Target, a KTSC domain-containing protein from Methanobrevibacter (possibly a single domain of it): MERSPIESKDLCAVGYDENSKVLEVELKDGDVYHFARVPVKVHTKLMNVDDKETYFDRYVKNNYPHRKI

Starting nanobody, numbered sequentially along the chain: QVQLQESGGGLVQAGGSLRLSCAASGSISRIDSWGWYRQAPGKQRELVAHSLRGLPPDKADSVKGRFTISRDNAKNTVYLQMNSLKPEDTAVYYCNASLFVGGEWSPEYWGQGTQVTVSS

Computed backbone of the complex, before any changes:
């Protein structure tokens, strides 16, 4: 999955597949996670907010099933 | 069902200030996302300022340092303080709102708009 770099304390890059609804998140420590069933609007707002770290923590991190890949 | 009503628009000279308000009513538990948008004649609607519950506010580059968004959660009201107004700020200003429920953003609710006119 293609990832776009982002500016954040703990996040490094984000990718999204609209067809599968999978959000891919690369952390600064090198770990990569897949979040399942992430709606398009949730991803769109993540990419448009200034404070992506806080948005991820509040609206993504604990709202969807996820696994380390 | 959420209904939004803007107020506080009007005519002001360049360099002046206005404070817009937007109050939500209807069957609402809480508003998670507030936005202020504007649309000048012949132009596309653009985001001016945005407030998500739990995050610092975001503002468009064109208004940074001049406009401040704030919210009163108890009154389900959002405000836009507009300072140092310029003629290019002339537009219809709209508020919008949405809720975050069950991991999803609701459809956006929109107000009717309030006219802001800045004369030189």

The site was a largely helical face of the target, where Val42, Tyr55 and Tyr59 lay among charged residues such as Lys41, Lys45 and Arg58. The nanobody approached it with two loops. From CDR2, Leu52 and Leu55 rested on the target's Tyr55, while Asp58 met the loop bearing the target's Asp50. From CDR3, Phe100 and Trp105 lay against the target's Tyr59, with Gly103 and Glu104 reaching the neighbouring loops. All structures and outcomes described here were computed, and none was measured in an experiment.

The first trial, Arg53→Leu in CDR2, was predicted to impair binding severely. The arginine had hydrogen-bonded through its backbone to the target's Tyr59, while lying close to the like charge of the target's Arg58. Leucine removed that charge, yet the model could no longer place the nanobody reliably. The contacts did not explain why, and the edit was dropped.

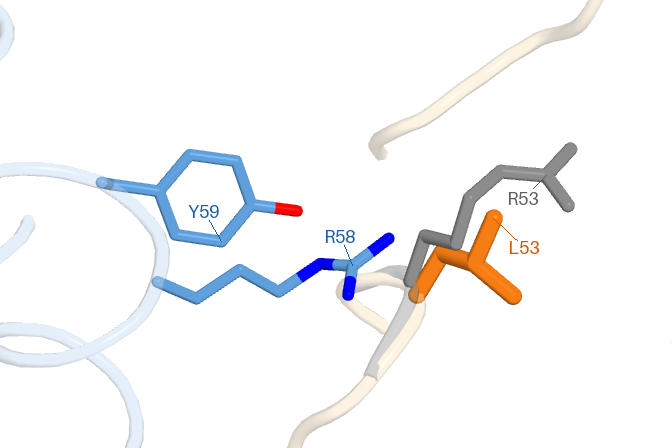
Arg53→Leu overlaid on the earlier pose near the target's Arg58 and Tyr59, with the old side chain gray, the new one orange and target residues blue. In every panel, a dashed line is a polar contact in that particular model; the text follows the consensus of the predictions, so the two can differ.

Glu104→Asp in CDR3 was predicted to improve binding. Both acids rested against the target's Pro39, but with aspartate the nanobody's Leu52 also reached the target's Lys45. The shorter side chain kept the charge and may have let the loops settle more closely. This variant became the current lead.

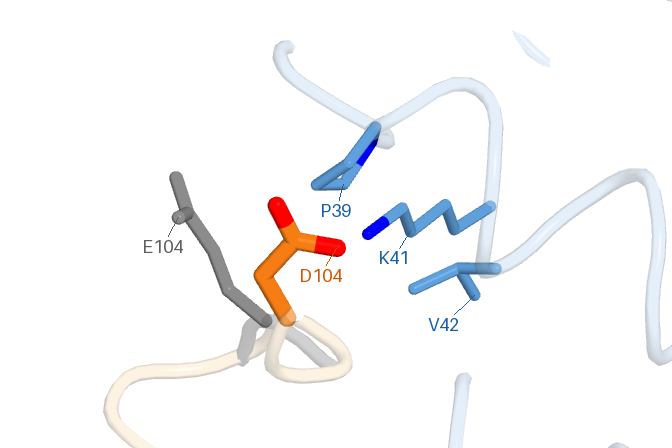
Glu104→Asp beside the target's Pro39, Lys41 and Val42.

Arg30→Tyr in CDR1 made the nanobody less likely to bind, by the model. Neither residue held a lasting contact with the target, so the effect was presumably indirect. The nanobody's Phe100 gained the target's Val42, but its Leu52 lost Lys45, its Leu55 lost Tyr59, and its Arg53 came near the like-charged Arg58. Arg30 was retained.

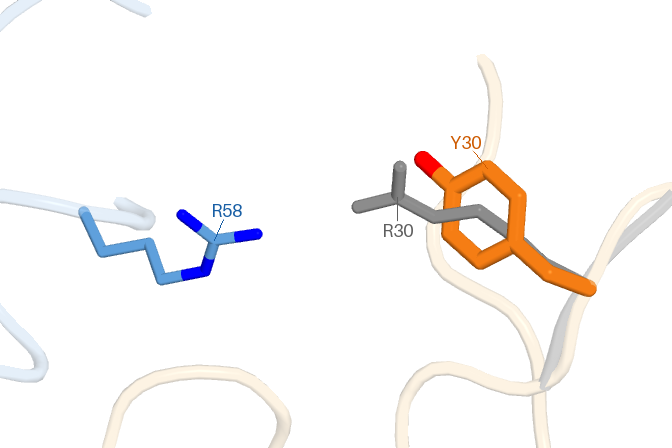
Arg30→Tyr with the target's Arg58.

With Leu55→Tyr in CDR2, the nanobody was expected to be a much weaker binder. The leucine had nestled among the target's Val49, Thr54, Tyr55 and Tyr59, and its replacement left no dependable model of the complex. A long, rigid ring probably could not fit a space suited to a branched aliphatic group.

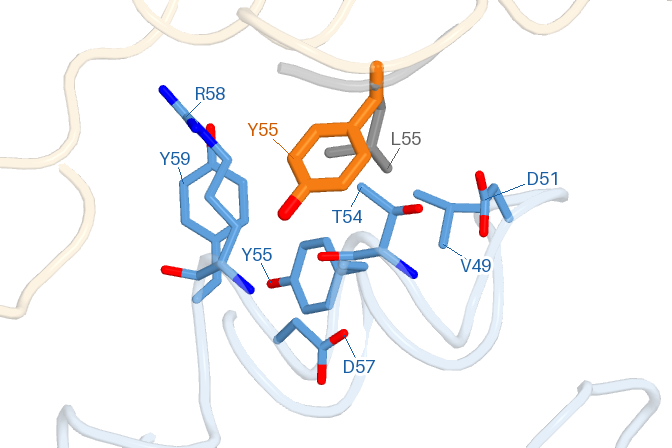
Leu55→Tyr overlaid on the earlier pose among the target's Val49, Thr54, Tyr55 and Tyr59.

Next door, Gly54→Asn was predicted to impair binding greatly. Glycine had only grazed the target's Thr54 and Arg58, yet the variant's placement became uncertain. Glycine allows backbone turns that cost other residues more, so its value may have lain in shaping CDR2. The current lead stood.

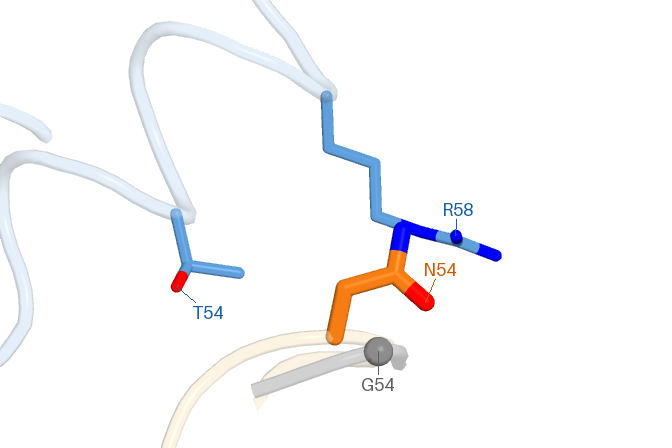
Gly54→Asn overlaid on the earlier pose beside the target's Thr54 and Arg58.

Trp105→Asn in CDR3 left the nanobody far less likely to bind, by the model. The indole had lain against the target's Lys41, Val42, Lys45 and Tyr59 and hydrogen-bonded to its Tyr55. Asparagine can also donate a hydrogen bond, but it offers little surface for aromatic rings or the hydrocarbon stems of lysines. No convincing binding mode emerged.

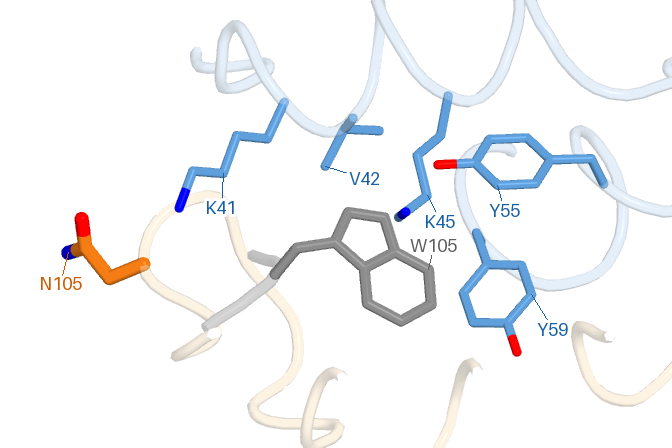
Trp105→Asn overlaid on the earlier pose among the target's Lys41, Val42, Lys45, Tyr55 and Tyr59.

Leu55→Val was predicted to leave binding essentially unchanged. Valine kept the target's Thr54, Tyr55 and Tyr59 but fell short of Val49. The nanobody's Asp58 took up Val49 and its Pro56 reached Thr54, perhaps in compensation. The position thus seemed to accept a smaller aliphatic group far more readily than an aromatic one, though the current lead kept leucine.

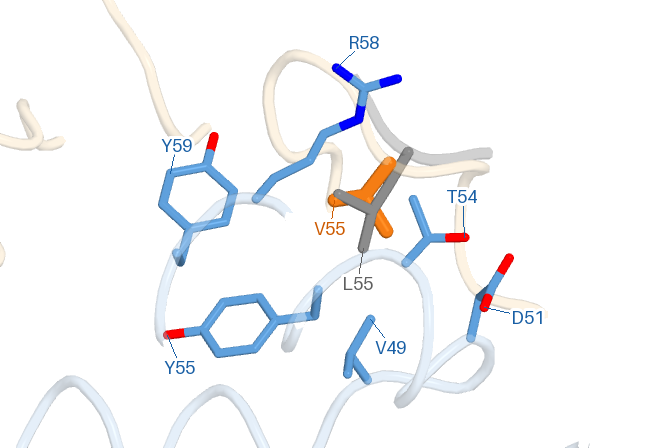
Leu55→Val among the target's Val49, Thr54, Tyr55 and Tyr59.

The Asp104→Tyr variant was expected to be a weaker binder. Tyrosine touched the target's Pro39, as aspartate had, but found no new partner, and the contact between the nanobody's Leu52 and the target's Lys45 disappeared. Either the added bulk or the loss of an acid near the target's Lys41 could have been responsible. Aspartate stayed.

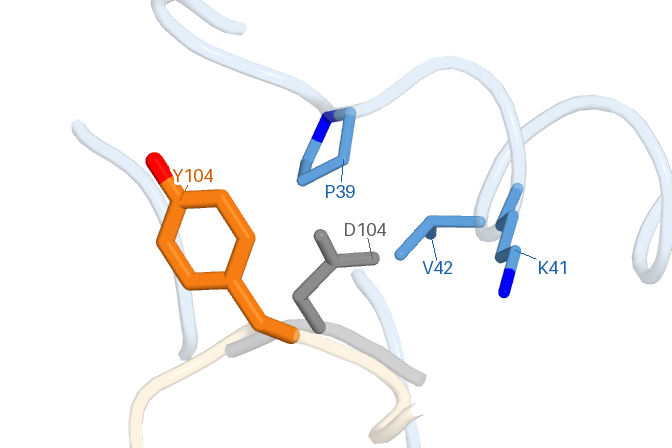
Asp104→Tyr beside the target's Pro39, Lys41 and Val42.

His50→Leu, at the start of CDR2, made the nanobody more likely to bind, by the model. Histidine had brushed the target's Lys45, and leucine lightly touched both Lys45 and Val49. The larger changes lay elsewhere. In the framework, Leu47 met the target's Asn48 and Lys64 formed a salt bridge with its Asp50. The nanobody's Asp58 shifted its packing from Asp50 to Val49, while its Pro56 left Asp51. A nonpolar residue may have seated this edge of the interface better, and the variant became the current lead.

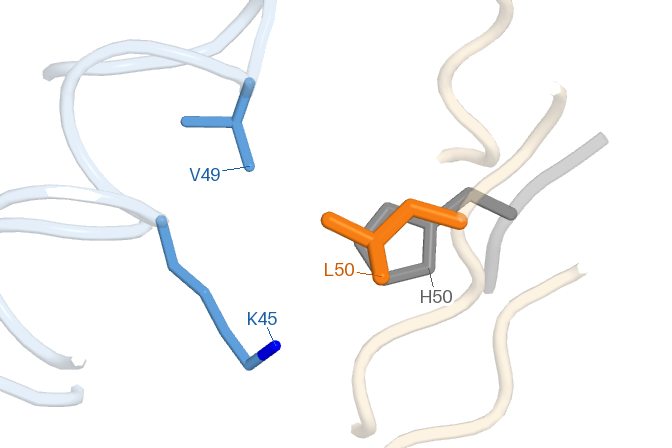
His50→Leu near the target's Lys45 and Val49.

On that background, Trp105→Met was predicted to impair binding sharply. Methionine is hydrophobic, but it lacks the flat ring that had spanned the target's Lys41, Val42, Lys45, Tyr55 and Tyr59, and it cannot reproduce the indole's hydrogen bond. The model settled on no clear complex, suggesting that hydrophobicity alone was insufficient.

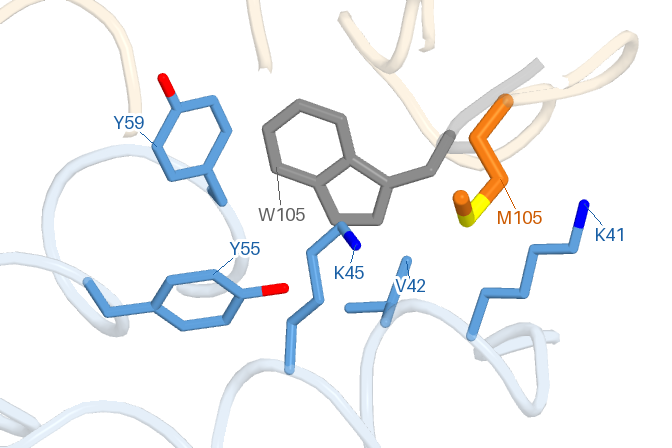
Trp105→Met overlaid on the earlier pose among the target's Lys41, Val42, Lys45, Tyr55 and Tyr59.

Trp105→Glu gave a nanobody expected to be a far weaker binder. An acid might have paired with the target's Lys41 or Lys45, but again no reliable arrangement was found. Amide, thioether and acid had all fared alike, which pointed to a need for the indole's breadth, perhaps together with its hydrogen bond. Tryptophan remained.

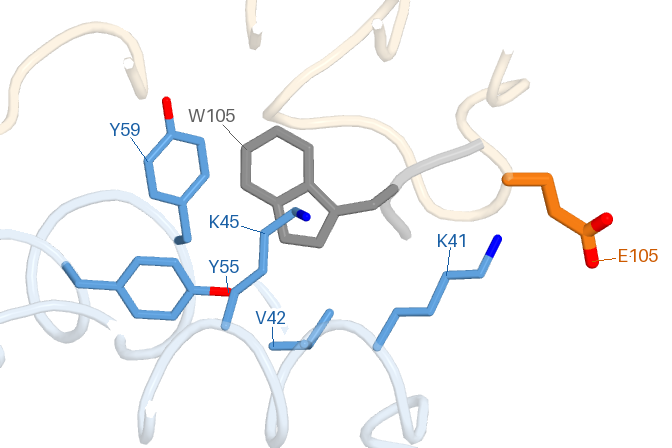
Trp105→Glu overlaid on the earlier pose among the target's Lys41, Val42, Lys45, Tyr55 and Tyr59.

After Gly103→Trp in CDR3, the nanobody was much less likely to bind, by the model. The glycine backbone had hydrogen-bonded to the target's Tyr64, whereas the variant could not be positioned with any certainty. A large side chain probably obstructed that close approach or distorted the loop, and the edit was discarded.

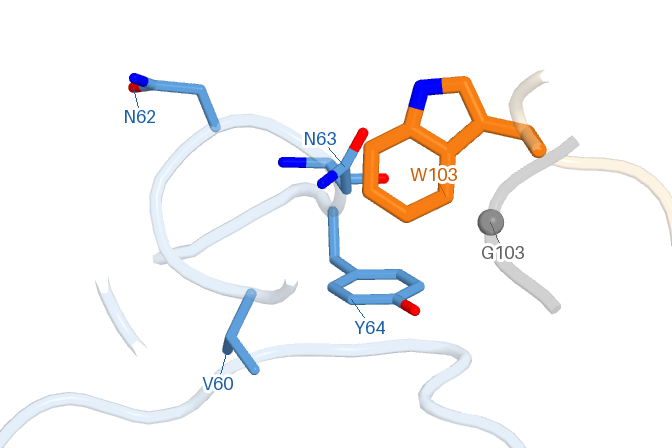
Gly103→Trp overlaid on the earlier pose near the target's Asn63 and Tyr64.

Asp104→Tyr, now tried alongside Leu50, was predicted to impair binding heavily. Contact with the target's Pro39 persisted, but the nanobody's Leu47, Leu52 and Trp105 lost their packing against Asn48, Lys45 and Tyr55, respectively. Its Arg30 also approached the target's like-charged Arg58. Renewed packing of the nanobody's Pro56 on Asp51 and Asp58 on Asp50 apparently did not offset these changes, and the current lead stood.

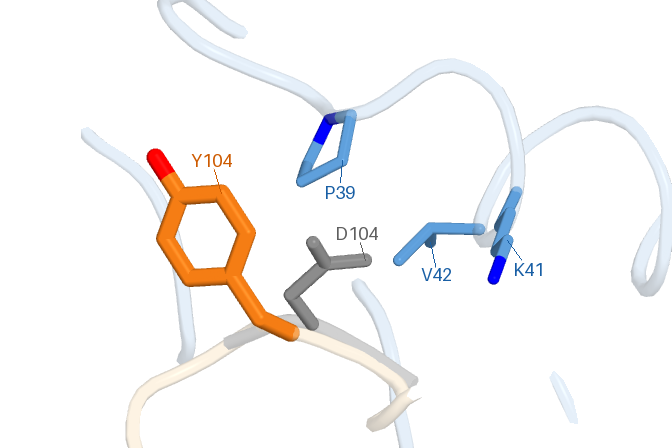
Asp104→Tyr in the Leu50 design, beside the target's Pro39, Lys41 and Val42.

With Asp58→Ser in CDR2, the nanobody was expected to be a stronger binder. The aspartate had hydrogen-bonded to the backbone of the target's Asp50, at the price of bringing like charges together. Serine preserved that bond and the contact with Val49, and also packed against Asp50. The nanobody's Lys59 added a backbone hydrogen bond to Asp50, and its Pro56 regained Asp51. Relief of repulsion plausibly let CDR2 draw closer to this acidic loop. The variant became the current lead.

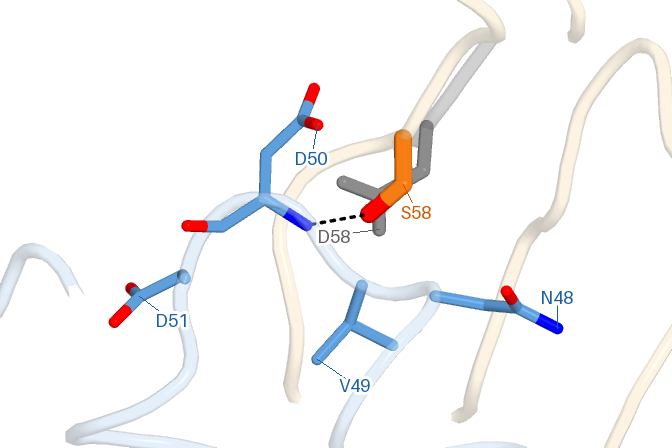
Asp58→Ser beside the target's Asn48, Val49, Asp50 and Asp51.

Applied to this lead, Asp104→Tyr made the nanobody far less likely to bind, by the model. The ring again lay on the target's Pro39. The nanobody's Ser33 gained a hydrogen bond to Lys45 and its Phe100 touched Asn63, but its Trp105 lost packing on Tyr55 and its Glu108 lost a salt bridge with Lys41. On each background, tyrosine seemed to unsettle contacts beyond its own, and aspartate was kept.

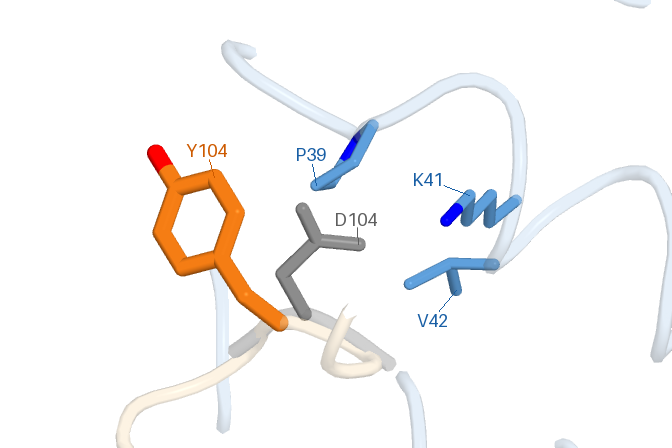
Asp104→Tyr in the Ser58 design, beside the target's Pro39, Lys41 and Val42.

Gly54→Asn, revisited on the same lead, was predicted to impair binding. This time a complex was modelled, with a backbone hydrogen bond from the asparagine to the target's Arg58, which glycine had merely skimmed. However, the nanobody's Leu55 lost the target's Val49. That was consistent with glycine helping to position its neighbour, and Gly54 was retained.

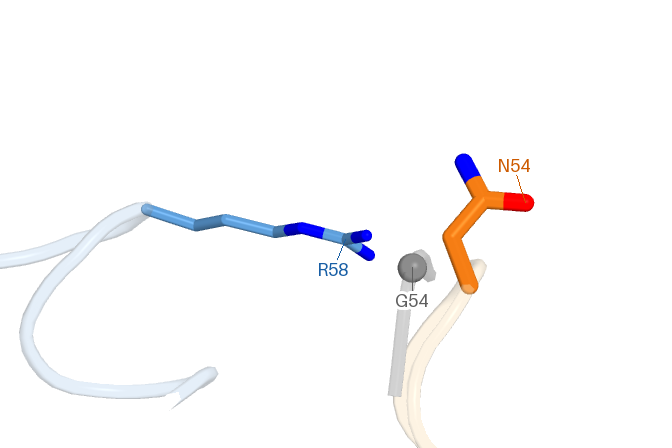
Gly54→Asn beside the target's Arg58.

The Phe100→Tyr variant in CDR3 was expected to be a much weaker binder. The ring still packed against the target's Tyr59, and the new residue hydrogen-bonded to that tyrosine's backbone and to Asn63 and Tyr64. The nanobody's Ser33 also bonded to Lys45. Yet its Trp105 lost packing on Tyr55, and its Glu108 lost the salt bridge with Lys41. Satisfying the hydroxyl may have pulled CDR3 from a better position, and the edit was not kept.

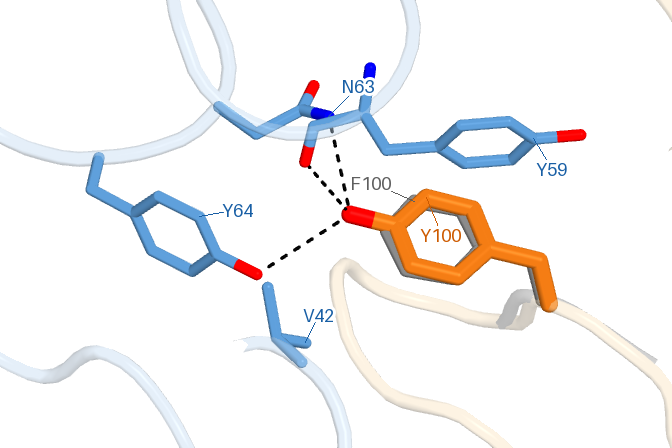
Phe100→Tyr among the target's Val42, Tyr59, Asn63 and Tyr64.

The best design carried His50→Leu/Asp58→Ser/Glu104→Asp. By the model, it was far more likely to bind than the starting nanobody, and its interface was predicted with confidence.

Final sequence: QVQLQESGGGLVQAGGSLRLSCAASGSISRIDSWGWYRQAPGKQRELVALSLRGLPPSKADSVKGRFTISRDNAKNTVYLQMNSLKPEDTAVYYCNASLFVGGDWSPEYWGQGTQVTVSS

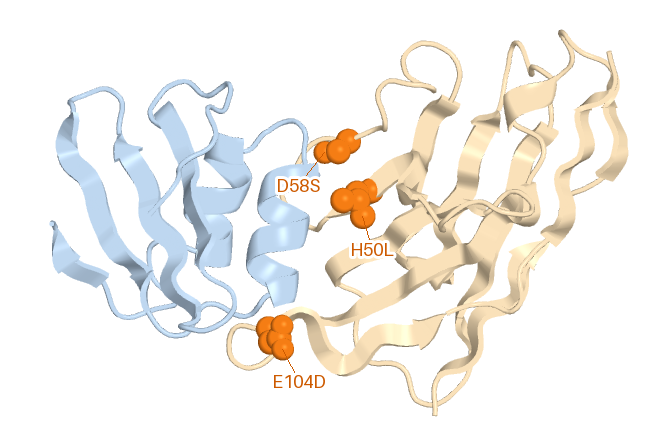
The final complex, with the target pale blue, the nanobody pale orange and the side chains that differ from the start as orange spheres.

For this target, the predictions favored a binder that covered the patch around the target's Tyr55 and Tyr59 with closely fitted nonpolar groups: tryptophan at nanobody position 105, leucine or valine at 55, and phenylalanine at 100, supported by Leu52. Around that core they favored leucine at 50, a short acid at 104, and a small neutral hydrogen-bonding residue at 58, facing the target's Asp50, which the nanobody's Lys59 and Lys64 also engaged. They favored keeping the nanobody's Gly54 and Gly103 and, for less evident reasons, its Arg30 and Arg53. They disfavored an acid facing the target's Asp50, smaller substitutes for Trp105, bulky rings at nanobody positions 55, 103 and 104, and new hydrogen bonds gained at the expense of the central packing.